The target is a DUF7344 domain-containing protein from Natranaeroarchaeum.

Target sequence: MGTHGRPASTERRSLTSGSGKRTSEIIRLLAPRRRQRLVAILEKRPATIDRHVVARTLVTEESDTNVPGSAAVQRVEIDLHHNHLPALDEAGVVQYDPERGTVQLRDTSQVKRVLAMVDRQRGYSSGL

Starting binder sequence: DDEAKENFEFSRKAAIGALEMVKKAGDKVSEEDREFLRSALRVYIYFKKKYIKYKKKKKKKKK

All structures and outcomes here come from computational prediction, and none is measured in an experiment.

The first design makes the mutation V43A in helix 2 of the starting binder, where the valine rests against the target's S24, I27 and R28. Predicted binding is weaker, so the starting sequence remains the running best. Alanine reaches only I27, although the binder's S39 picks up a contact with S24. The two methyl groups that are removed probably help to span this stretch of the target helix.

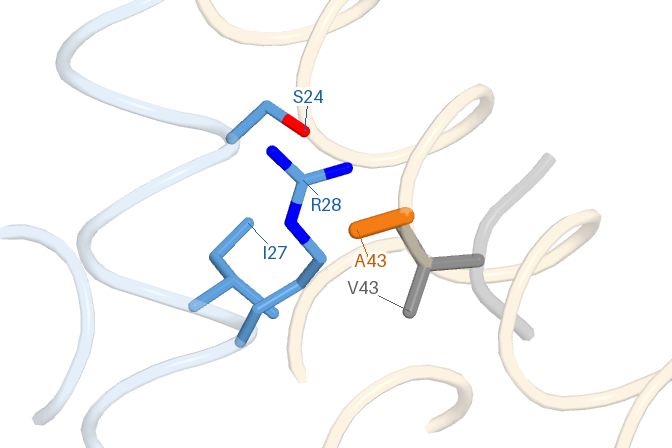
V43A beside target residues S24, I27 and R28, with the old side chain in gray, the new one in orange and the target's residues in blue. Dashes in these pictures mark polar contacts in a single prediction; the discussion ignores those that don't recur across predictions.

F36Y adds a hydroxyl to a helix 2 ring that sits among the target's T23, R113, V114 and M117. The predicted effect is strongly negative, and F36 stays. Tyrosine touches the same residues, so the contacts alone do not explain the loss. One possibility is that the hydroxyl is partly buried, giving up water without finding a hydrogen-bond partner.

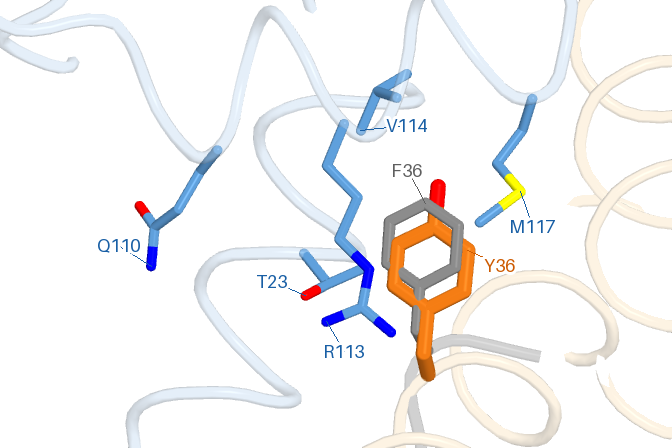
F36Y among target residues T23, Q110, R113, V114 and M117.

F36T replaces the same ring, which bridges the target's T23 and the helix bearing R113, V114 and M117, with a small polar side chain. This design has weaker predicted binding than the running best and is set aside. Threonine keeps only the contact with M117 and seems too short to fill the space. It nevertheless costs less than tyrosine, so keeping more contacts does not guarantee a better prediction.

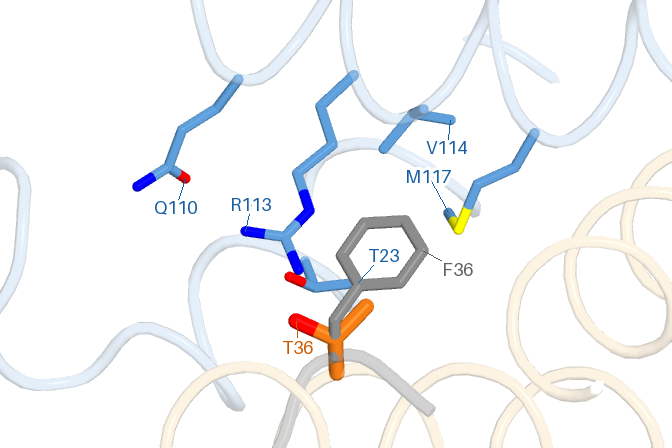
F36T with the target's T23, Q110, R113, V114 and M117.

In helix 1, F10L changes a phenylalanine surrounded by the target's I27, L30, A31, Q36, V114, L115 and V118. Predicted binding is far weaker, and the mutation is dropped. The binder can no longer be placed reliably on the target, which leaves no new contacts to interpret. Leucine is also hydrophobic, so this largely nonpolar pocket probably depends on the size and flat shape of the ring.

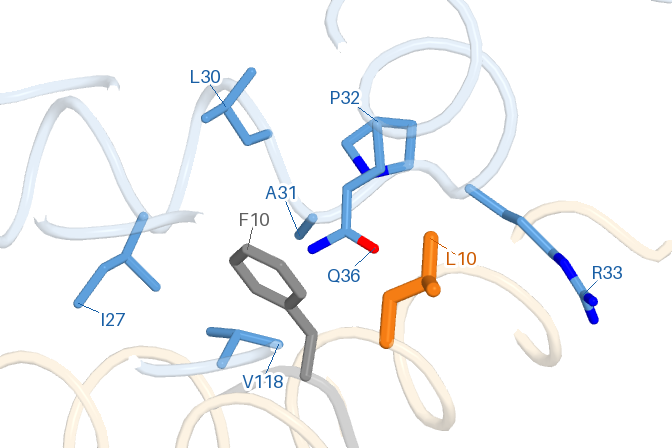
F10L and target residues I27, L30, A31, P32, R33, Q36 and V118.

R12M removes a positive charge from helix 1, at a position that has no consistent contact with the target. Predicted binding is essentially unchanged, and the running best keeps R12. Methionine finds no lasting partner either, which suggests that this side chain contributes little to the interface.

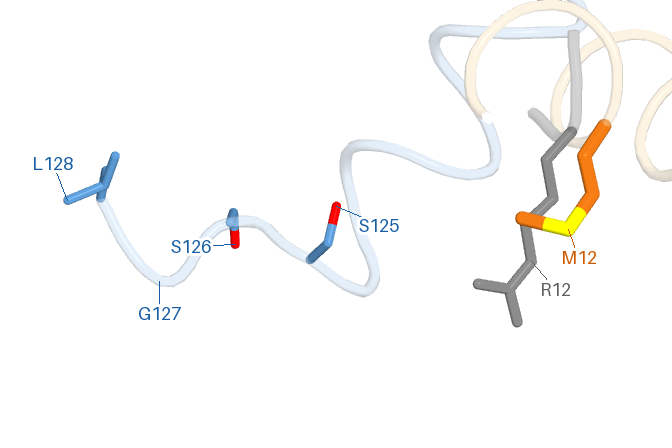
R12M shown with the target's S125, S126, G127 and L128.

The binder's I16, also in helix 1, lies against the target's Q121, and I16T makes it smaller and more polar. The predicted effect is neutral, so I16 is retained. Threonine still meets Q121. Both side chains branch at the beta carbon, and that shared shape may be enough for a contact with a polar glutamine.

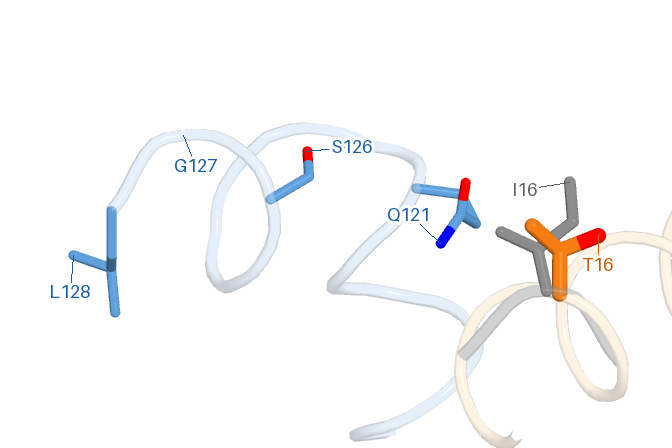
I16T near target residues Q121, S126, G127 and L128.

E6F puts an aromatic ring in place of a helix 1 glutamate that only grazes the target's A31, P32 and R33. The predicted effect is negative, and the running best is unchanged. The phenylalanine settles against R33, while the binder's A14 loses its contact with the target's I27. The ring may shift helix 1 slightly, and removing a negative charge near an arginine may also cost some attraction.

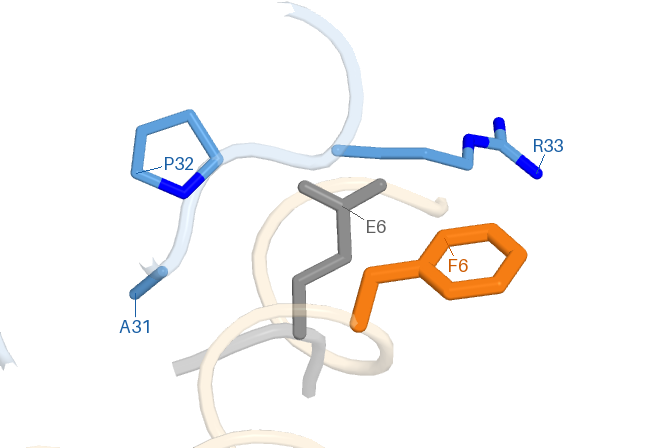
E6F alongside the target's A31, P32 and R33.

M21W enlarges a helix 1 residue that leans on the target's M117. Binding is predicted to be weaker, and M21 stays. Tryptophan still touches M117, but two contacts elsewhere on the helix disappear: binder A14 with target I27, and binder I16 with target Q121. A flexible methionine can adapt to its neighbor, whereas the rigid indole may hold the helix away from the target.

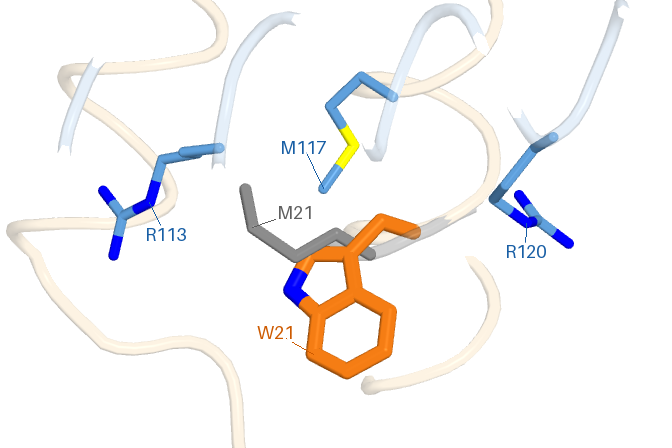
M21W with target residues R113, M117 and R120.

V43M gives a longer, unbranched side chain to the helix 2 position that covers the target's S24, I27 and R28. Predicted binding is about level with the running best, which keeps its valine. Methionine preserves those contacts, and the binder's R42 gains a hydrogen bond to S24, but binder A14 parts from target I27 and binder E35 stops packing against target G20. These changes may cancel out. Taken with V43A, the result suggests that position 43 needs enough reach to cover the patch but accepts more than one shape.

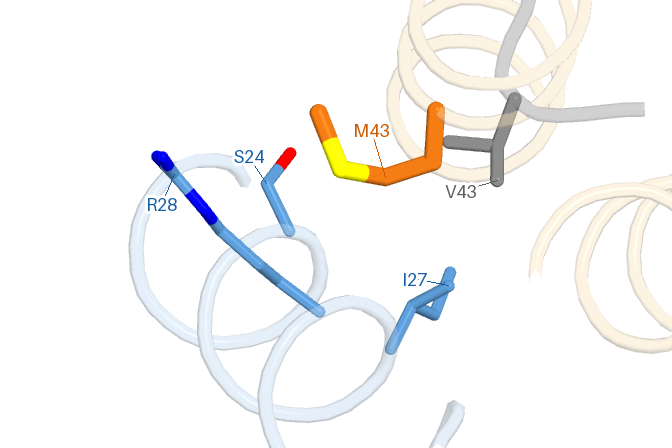
V43M beside the target's S24, I27 and R28.

Further along helix 2, F47H substitutes a smaller, polar ring for a phenylalanine that lies against the target's R28. There is no appreciable predicted effect, and the mutation is not carried forward. Histidine only brushes R28, the binder's N7 loses contact with the target's A31, and the binder's K13 comes near the like-charged target residue R33. That all this costs so little suggests that close packing at position 47 is not essential.

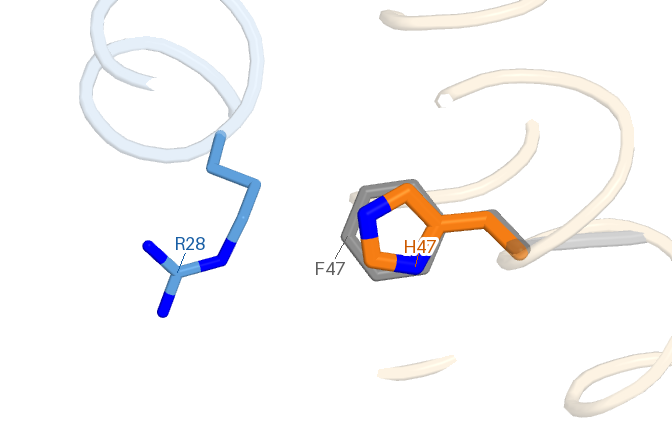
F47H and the target's R28, with the old binder superimposed on the new pose.

A14V adds two methyl groups to a helix 1 alanine that touches the target's I27. Predicted binding is stronger, and this design becomes the running best. Valine keeps the contact with I27, and the neighboring binder residue K13 gains a backbone hydrogen bond with the target's Q121. The larger side chain probably fills spare room beside the nonpolar I27 and seats the helix more snugly, even though it gains no new partner itself.

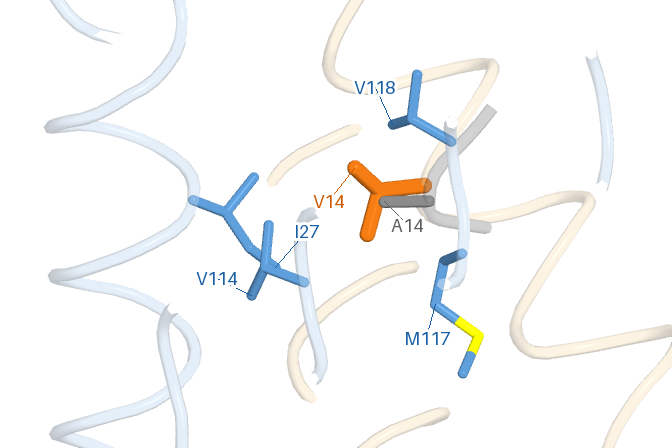
A14V among target residues I27, V114, M117 and V118.

With A14V in place, R12K exchanges one positive side chain for another at a position that still has no stable contact with the target. Predicted binding stays much the same, and R12 remains. Lysine does not engage the target either, in keeping with the earlier methionine. The backbone hydrogen bond between binder K13 and target Q121 is lost at no clear cost, which hints that it is not the main source of the gain from A14V.

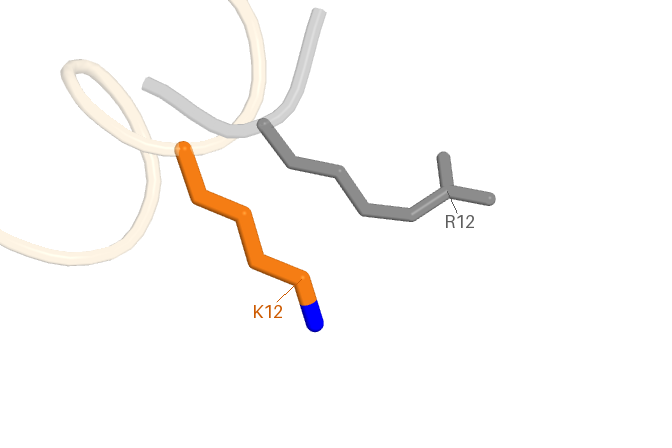
R12K on the binder, with no target residue near enough to be shown.

E6F is now tried on the running best that carries V14, where the glutamate again makes only glancing contact with the target's A31, P32 and R33. The result is weaker predicted binding, so E6 is kept. The ring lies against R33 as before, and this time the binder's F10 loses contact with the target's V114. In both backgrounds, a contact gained at the edge appears to come at the expense of nonpolar packing nearer the center.

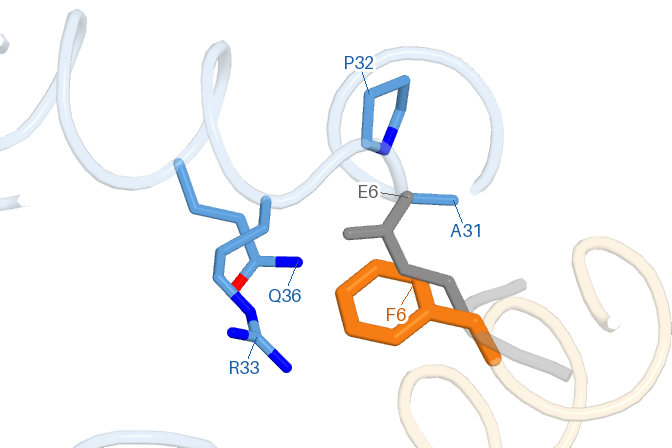
E6F with target residues A31, P32, R33 and Q36.

S39L alters a helix 2 serine that sits against the target's G20 and T23 and forms a hydrogen bond to the backbone of G20. The mutation has a negative predicted effect and is discarded. Leucine touches only G20, without the hydrogen bond, and the binder's V43 loses its contact with the target's R28. Helices can approach closely at a glycine, and leucine is probably too bulky for the gap.

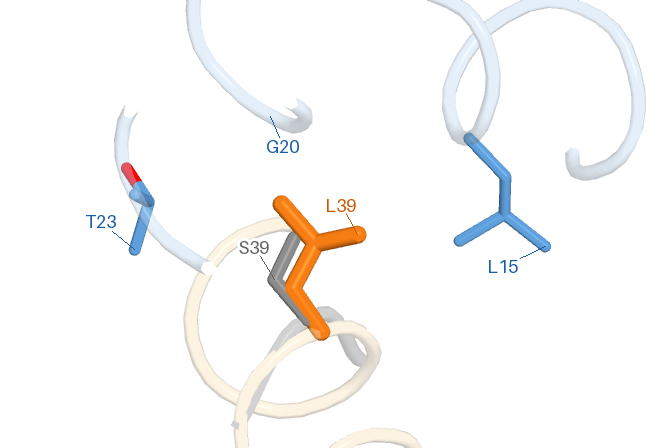
S39L near the target's L15, G20 and T23, with the old binder superimposed on the new pose.

S39A instead strips the hydroxyl from that serine, the one that hydrogen-bonds to the target's G20 and also touches T23. The predicted effect is positive, and S39A joins A14V in the running best. Alanine leaves G20 and nestles against the target's T23 and S24. Elsewhere, the binder's A18, F36 and F47 gain contacts with the target's M117, I27 and A31, respectively, while binder K13 loses target V118. A small nonpolar side chain seems to let both binder helices settle closer. Since alanine also gives up the hydrogen bond, size is the likelier explanation for the leucine result.

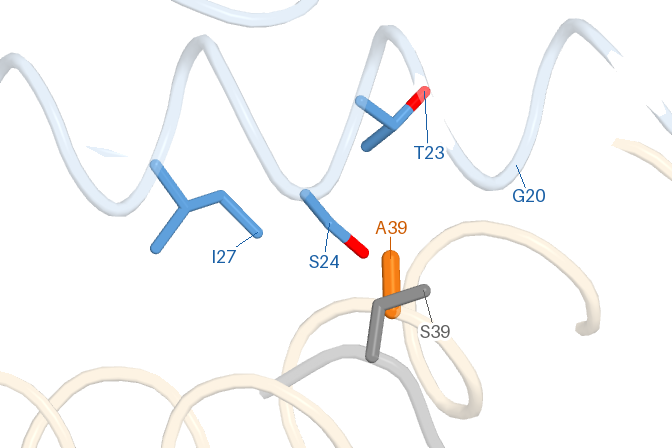
S39A beside target residues G20, T23, S24 and I27.

F10I introduces a beta-branched side chain where, in the running best, the ring contacts the target's I27, L30, A31, Q36, V114 and V118. Predicted binding is much weaker, and F10 stays. Isoleucine reaches only A31 and V118. The binder's V14 gains a contact with the target's M117, but its A18, F36 and V43 lose the target's M117, I27 and R28, respectively. As with leucine, an aliphatic side chain appears unable to fill the pocket as the ring does, and the disturbance extends to both binder helices.

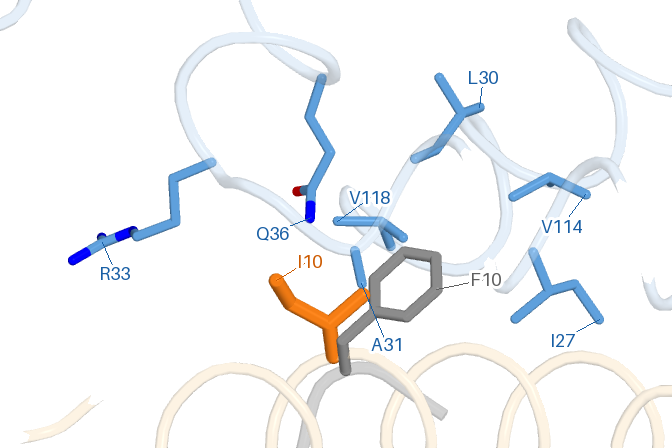
F10I among the target's I27, L30, A31, R33, Q36, V114 and V118.

The best design overall carries A14V and S39A, and has stronger predicted binding than the starting binder and a confidently modelled interface.

Final binder sequence: DDEAKENFEFSRKVAIGALEMVKKAGDKVSEEDREFLRAALRVYIYFKKKYIKYKKKKKKKKK

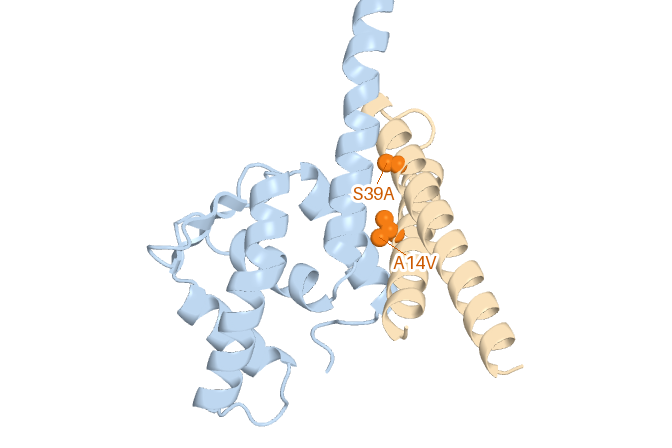
The whole final complex, with the target in pale blue, the binder in pale orange and the side chains changed by A14V and S39A as orange spheres.

For this target, the predictions favor two binder helices that each press a phenylalanine into a largely nonpolar surface. F10 occupies the pocket formed by the target's I27, L30, A31, Q36, V114 and V118, and F36 lies among its T23, I27, R113, V114 and M117. Around these anchors, they favor nonpolar side chains sized to the available room: valine over alanine at binder position 14 beside target I27, alanine over serine or leucine at position 39 against target T23 and S24, and valine or methionine at position 43 across target S24, I27 and R28.

The modelled interface also includes salt bridges from the binder's E32 and D33 to the target's R113, and packing of binder K13, A18 and Y46 against target Q121, M117 and R28, respectively, though no mutation tests these. Binder positions 12, 16 and 47 tolerate the substitutions tried. The predictions disfavor leucine or isoleucine at position 10 and tyrosine at 36 most strongly. They also argue against shrinking position 36 to threonine or 43 to alanine, and against adding bulk with phenylalanine at 6, tryptophan at 21 or leucine at 39.